Substitutions in a minibinder against a Paenibacillus DNA-packaging protein

A proline sits in a loop between two helices of the target, a DNA-packaging protein from Paenibacillus, with an aspartate just before it and another close behind. A 65-residue minibinder is modelled against this loop and the flanking helices. Binding has not been measured, and every structure and outcome here is a computer prediction.

Target: MSERLISADKLLKAMKDRVNVLLRDADPGYDVHPVVNALENYIERIESGTFDPTPVQPDIKPGDKVRHKDHPEYGEGKVRTKRNELNEVYVTFYRTQAHFGLDKLEVIHNGD

Starting binder: SEEFEKAKKKFEEAGGDLEKMRAVIKDFKRYIADKLSDLAERRRARFLLRFLSKVYQAYKERQAQ

Predicted structure:
């Protein structure tokens, strides 16, 4: 079952706009605090990253050819292991070999 | 905050005049909406707003009797 993603920016704008409408338009004797407090508590949770998705990890497997995103001088490397519990794989490049995080690697397409 | 004390003072100076009290509440709401960006500070301002609104409502009800 896949998750449905929504734009946090659009949701935040809508919530902030609703708060401002309540402040501007409510009767002077009406207590806006319960509604505005609820809205602003969720604004804070969204902005602090409570609902941010876990980053999608690249599908990198043994045998894949990869390039290091920050070290193009390493050239083409070959993945030697499955990912470990730290989301790392062992990669052999021409002059260096080590465990690298999946977020540091880019799969090289066929024919490249 | 200086704006909180200013609003309190203006509300006291209204002396139960509903029109003046309403104007103070309206100005303070605008201050919250337009000038406060920190959510904790906005929450504190809303507690003052609650108090002002409650007092306003009590005076309004008393005058309707």
């Amino acid at each position: 079952m896949s998750e449905r993603l929504i734009s946090a920016d659009k949701l935040l704008k809508a919530m902030k706009d609703r708060v401002n409408v309540l402040l501007r338009d409510a009767d002077p004797g009406y207590d806006v605090h319960p509604v505005v407090n609820a809205l602003e508590n969720y604004i804070e949770r969204i902005e602090s990253g409570t609902f941010d998705p876990t980053p999608v990890q690249p599908d990198i497997k043994p045998g894949d050819k990869v390039r290091h995103k920050d070290h193009p001088e390493y050239g083409e490397g070959k993945v030697r292991t499955k990912r470990n519990e730290l989301n790392e794989v062992y990669v052999t490049f021409y002059r260096t070999q080590a465990h690298f995080g999946l977020d540091k690697l880019e799969v090289i397409h066929n024919g490249d | 905050s200086e704006e909180f004390e200013k609003a309190k003072k203006k509300f006291e100076e209204a002396g139960g005049d509903l029109e003046k009290m309403r104007a103070v509440i309206k100005d303070f709401k605008r201050y919250i909406a337009d000038k406060l960006s920190d959510l904790a500070e906005r929450r504190r301002a809303r507690f003052l707003l609650r108090f002002l609104s409650k007092v306003y409502q009590a005076y309004k009800e008393r005058q309707a009797q």

Each mutant is compared with the parent sequence, meaning the best design up to that point.

1. What does L49F/S53L do in the binder's third helix? Leu49 only grazes target Leu23 and Val32, while Ser53 lies against target Gly29 and hydrogen-bonds to the backbone of Pro28. Result: The mutant ranks far worse, and no reliable complex is predicted. Both side chains grow and the serine hydroxyl disappears, so crowding or the lost hydrogen bond could be responsible.

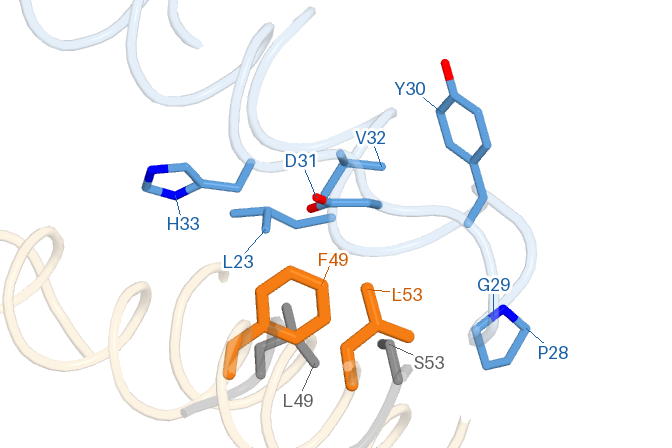
L49F/S53L near target Leu23, Pro28, Gly29 and Val32, with old side chains gray, new ones orange and target residues blue. The close-ups each come from a single predicted structure, whose polar contacts are dashed; only those that persist from model to model count as bonds in the text.

2. How does R50K fare? Binder Arg50, in helix 3, rests on target Asp31 and His33 and forms a salt bridge with the aspartate. Result: It is far inferior by the score, with no dependable placement on the target. Lysine keeps the charge, which suggests that arginine's reach and flat, multiply hydrogen-bonding guanidinium group matter here.

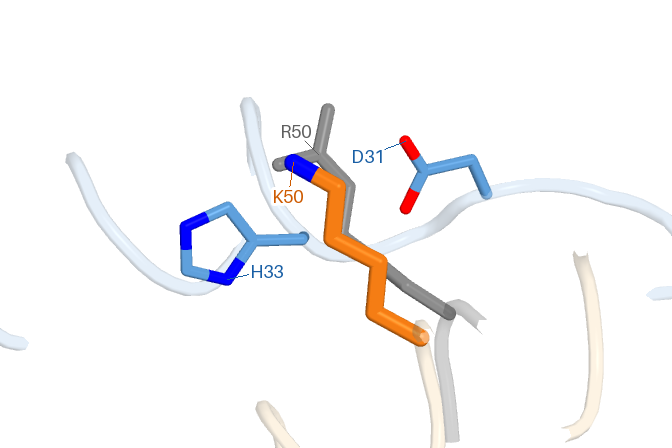
R50K beside target Asp31 and His33.

3. What follows from L39Y/R43N/S53D, all in helix 3? Binder Leu39 leans on target Glu40 and Glu44. Arg43 pairs with Glu44 and hydrogen-bonds to target Asn37 and Asn41, and Ser53 meets the loop. Result: The ranking is much worse and the binder's position uncertain. Removing a positive charge and adding a negative one may suit this acidic surface poorly, though no single substitution can be blamed.

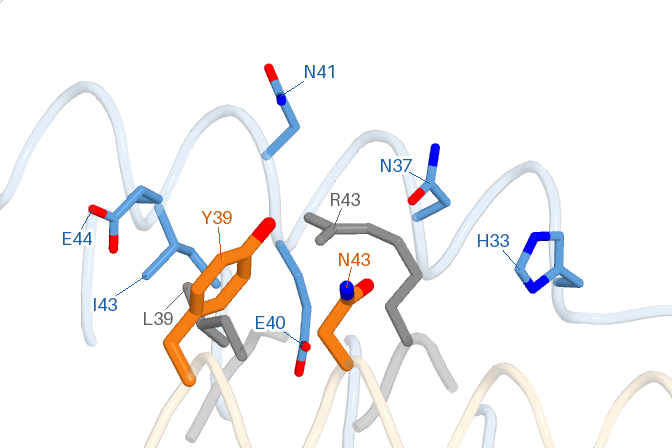
L39Y and R43N with target Asn37, Glu40, Asn41 and Glu44.

4. What does L49F do alone? Binder Leu49 lies just within reach of target Leu23 and Val32. Result: This mutant also ranks far worse and yields no trustworthy complex. The phenylalanine is thus enough to account for mutant 1. A light contact need not mean spare room, and the rigid ring may crowd the interface or the binder's own helices.

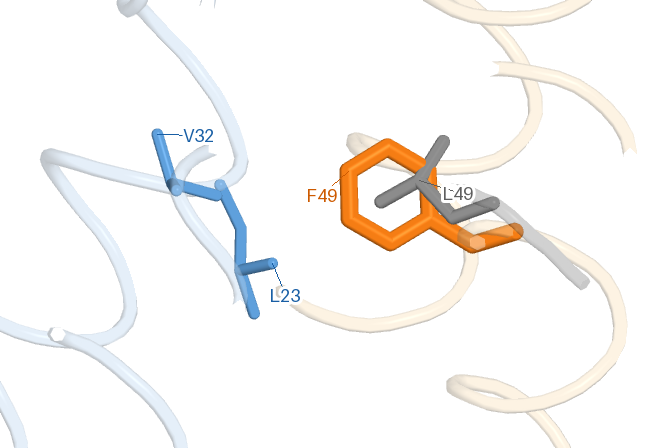
L49F near target Leu23 and Val32.

5. What comes of L39A/F47L? In binder helix 3, Leu39 covers parts of target Glu40 and Glu44, and Phe47 sits against target His33. Result: The score is essentially level, and the parent sequence stays. Ala39 just brushes Glu44, Leu47 still meets His33, and binder Arg43 loses its hydrogen bond to target Asn41. Neither large side chain appears essential.

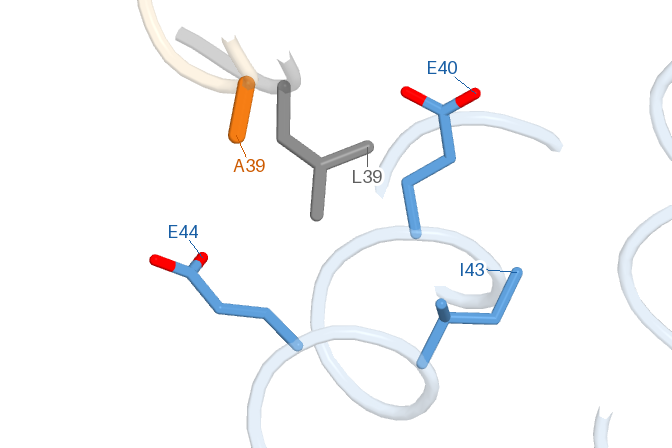
L39A beside target Glu40, Ile43 and Glu44.

6. How does the design respond to I32E/R42E/R50E? Binder Ile32, in helix 2, touches target Leu23, while Arg42 and Arg50 form salt bridges with target Glu40 and Asp31, respectively. Result: The mutant is much inferior by the score, and the model cannot place it with confidence. Two charge pairs would become repulsions and a hydrophobic contact would turn charged, any of which could be costly.

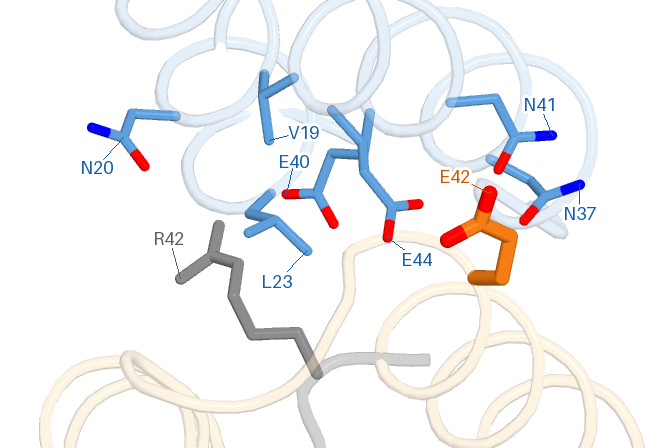
R42E near target Asn37, Glu40 and Glu44, with the mutant laid onto the parent's pose.

7. What is the effect of Q57H? Binder Gln57, late in helix 3, makes only glancing contact with target Gly29. Result: It ranks far worse. His57 has no consistent partner on the target, and binder Ser53 no longer lies against Gly29. These small changes do not explain so large a drop.

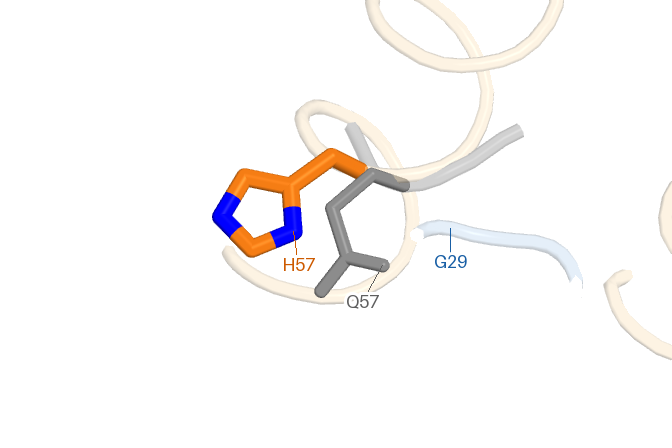
Q57H near target Gly29.

8. Where does A33V/R46I/R50H rank? Binder Ala33, in helix 2, touches target Leu23. Arg46, in helix 3, hydrogen-bonds to target His33 and Asn37, lies against Val36 and pairs with Glu40, while Arg50 pairs with target Asp31. Result: It roughly ties with the parent sequence, which is retained. Val33 reaches target Asn20, Leu23 and Arg24, Ile46 keeps only Val36, and His50 hydrogen-bonds to Asp31 while still touching His33. Binder Arg22 gains a salt bridge with target Asp27, but Ser53 leaves the loop. Gains and losses may cancel.

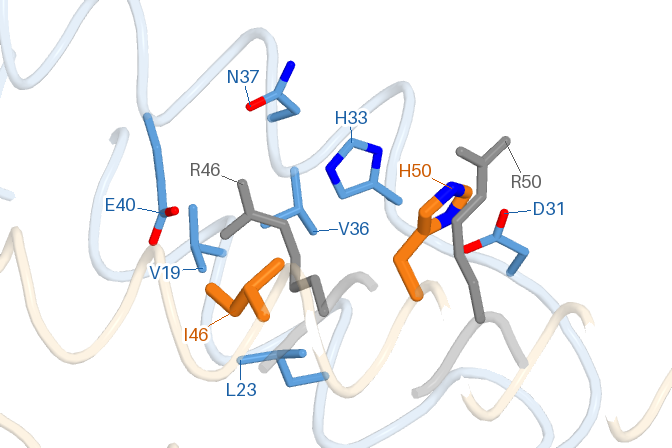
R46I and R50H with target Asp31, His33, Val36, Asn37 and Glu40.

9. And A33V by itself? The methyl group of binder Ala33 contacts only target Leu23. Result: The mutant ranks better and becomes the parent sequence. Val33 spans target Asn20, Leu23 and Arg24, and binder Lys29 trades a backbone hydrogen bond with target Asp27 for one with Leu23. The branched side chain probably fills space along the target helix, and may have offset losses in mutant 8.

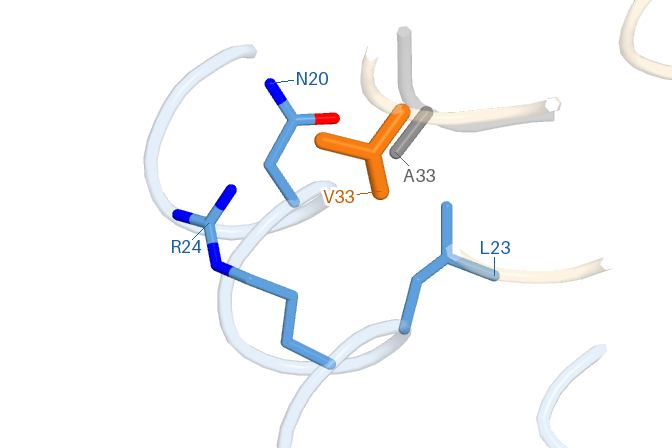
A33V against target Asn20, Leu23 and Arg24.

10. What happens with R22K/R42L? Binder Arg22, in helix 2, rests on target Pro28. Arg42 now hydrogen-bonds to target Asn20 as well as pairing with Glu40. Result: By the score it is far inferior, and no convincing complex emerges. Leucine can make neither polar interaction, making it the likelier cause, although the two substitutions are not separated here.

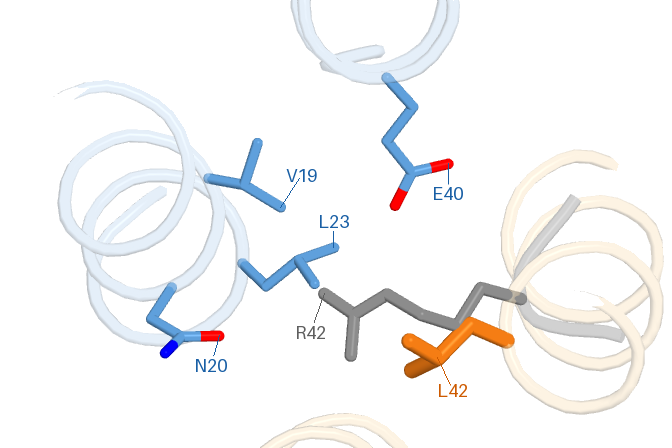
R42L near target Asn20, Leu23 and Glu40.

11. How does R42T compare? Binder Arg42 reaches from helix 3 to both Asn20 and Glu40, on separate target helices. Result: It ranks much worse, with the docking again unresolved. Threonine is polar but short and uncharged. Together with the glutamate and leucine mutants, this points to a need for a long, positive side chain.

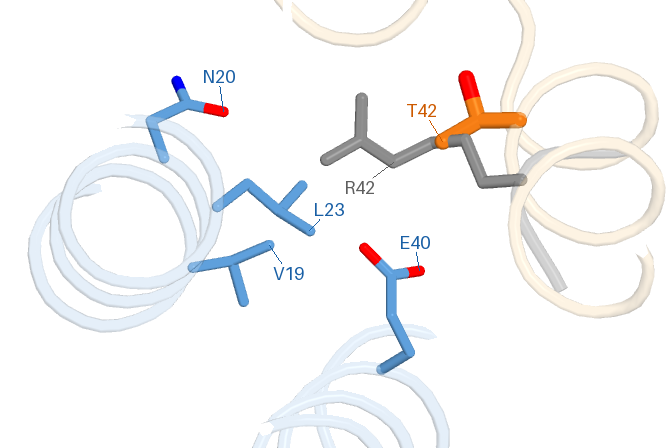
R42T near target Asn20, Leu23 and Glu40.

12. What does E5A/R22A/R43K bring? Binder Glu5, in helix 1, has no lasting target contact. Arg22 touches target Pro28, and Arg43 engages target Asn37, Asn41 and Glu44. Result: This mutant is superior by the score, and all three substitutions enter the parent sequence. Ala5 stays clear of the target, Ala22 still meets Pro28, and Lys43 lies against target His33 in place of the earlier partners. The contacts do not explain the gain, and no one substitution can claim it.

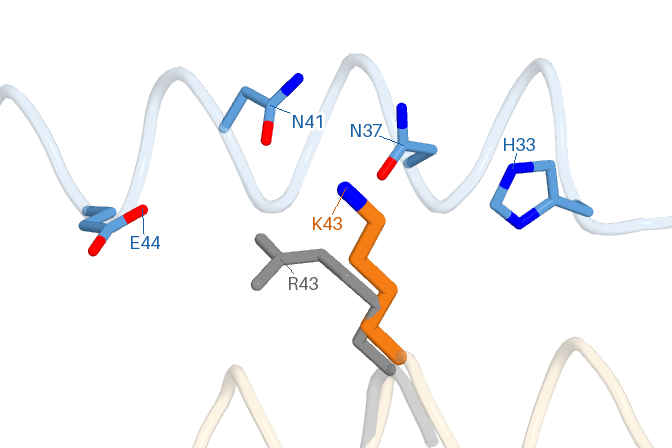
R43K with target His33, Asn37, Asn41 and Glu44.

13. What does R50H do as a single substitution? Binder Arg50 still contacts target His33 and pairs with Asp31. Result: The ranking is far worse. His50 hydrogen-bonds to Asp31, but the salt bridge and the His33 contact go, as does a salt bridge the parent now makes between binder Lys60 and target Asp27. Shorter and mostly neutral, histidine seems a poor stand-in, although mutant 8 accommodated it among different neighbors.

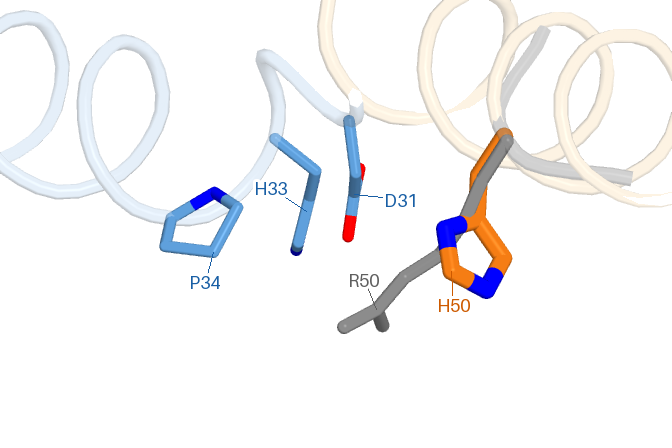
R50H beside target Asp31, His33 and Pro34.

14. How does I25F/L39H/R46N turn out? Binder Ile25, in helix 2, sits on target Pro28, and Leu39 on target Glu40 and Glu44. Arg46 contacts target His33, Val36, Asn37 and Glu40. Result: The mutant is greatly inferior by the score. Phe25 keeps the proline contact and His39 gains a hydrogen bond to target Glu47, but Asn46 only skims His33 and Val36. The binder's Phe47 also leaves His33, and its Lys60 leaves Asp27. Losing the Arg46 network may contribute, though mutant 8 lost most of it without an overall drop.

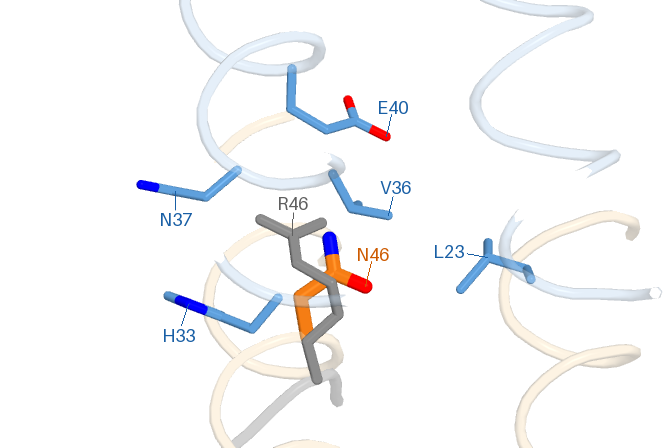
R46N with target His33, Val36, Asn37 and Glu40.

15. What about L49F/K60N? Binder Leu49 lightly touches target Leu23 and Val32, and Lys60, toward the end of helix 3, pairs with target Asp27. Result: It ranks far worse and has no credible docked arrangement. Asparagine cannot form the salt bridge, but L49F caused a similar drop alone, so the cost of K60N remains unknown.

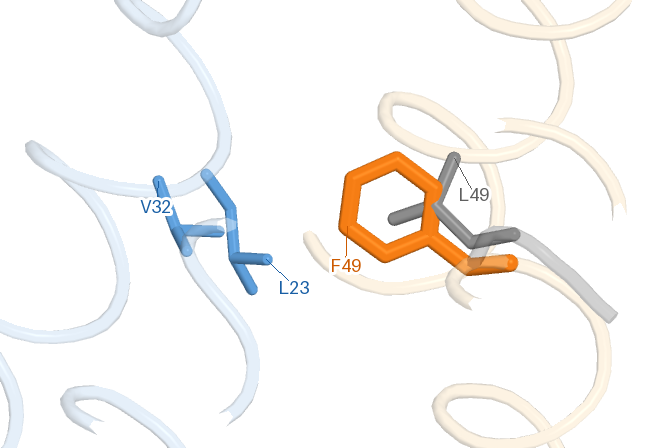
L49F beside target Leu23 and Val32.

16. What changes with K26R/K29R in helix 2? Binder Lys26 has no regular target partner, while Lys29 lies on target Leu23 and hydrogen-bonds to the backbone of Ala26. Result: The mutant ranks better and takes over as the parent sequence. Arg26 grazes target Pro28. Arg29 lies against Leu23 and Ala26 and hydrogen-bonds to the target backbone at Ala26, Asp27 and Tyr30. Guanidinium can serve several backbone carbonyls at once, a plausible reason for the gain, though neither substitution is tested alone.

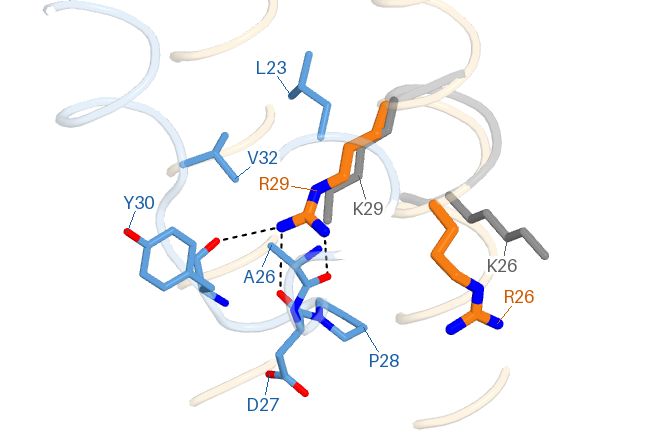
K26R/K29R with target Leu23, Ala26, Asp27, Pro28 and Tyr30.

17. What is the outcome of R50H/K60R? Binder Arg50 contacts target His33 and pairs with Asp31, and Lys60 pairs with target Asp27. Result: It is far inferior by the score. Arg60 preserves its salt bridge, but His50 offers Asp31 only a hydrogen bond and loses His33, which binder Lys43 also leaves. The resemblance to mutant 13 implicates the histidine.

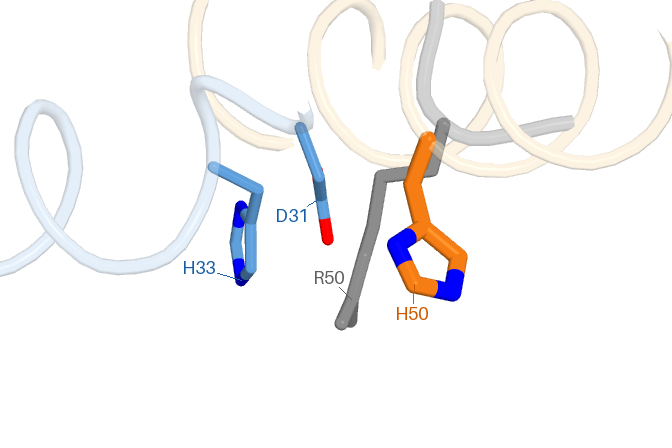
R50H near target Asp31 and His33.

The best design overall is mutant 16, which carries E5A/R22A/K26R/K29R/A33V/R43K. It ranks far better than the starting binder, and its interface is predicted with confidence.

Final binder: SEEFAKAKKKFEEAGGDLEKMAAVIRDFRRYIVDKLSDLAERKRARFLLRFLSKVYQAYKERQAQ

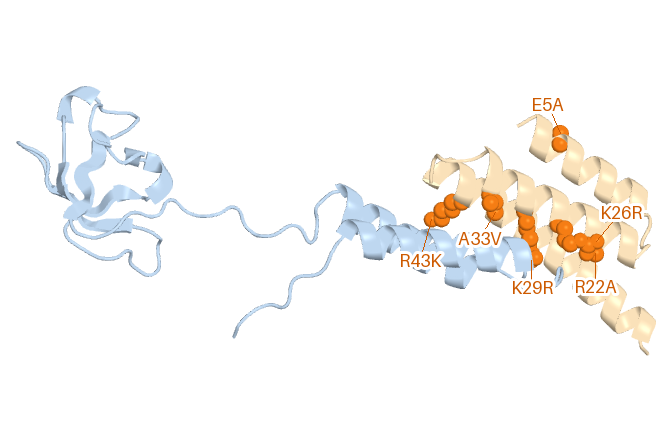
The final complex, with the target pale blue, the binder pale orange and side chains that differ from the start as orange spheres.

What does this target want from a binder? The predictions favor long, positive side chains facing its carboxylates, most clearly binder Arg42 at target Glu40 and Arg50 at target Asp31. Binder Arg46 and Lys60 add salt bridges to Glu40 and Asp27, with less direct evidence that they are needed. At the target loop, the favored design uses Arg29 to hydrogen-bond to the backbone, Ala22, Ile25 and Tyr56 to surround Pro28, and a small Ser53 beside Gly29. Valine is preferred to alanine at binder position 33, against target Leu23, and binder Asp34 pairs with nearby target Arg24. Positions 39 and 47 appear to tolerate smaller side chains.

The predictions argue against shortening or neutralizing Arg42 or Arg50, against even lysine at 50, and against added negative charge facing the acidic patches. They also disfavor phenylalanine at binder position 49 and histidine at 57, although the original residues there scarcely reach the target.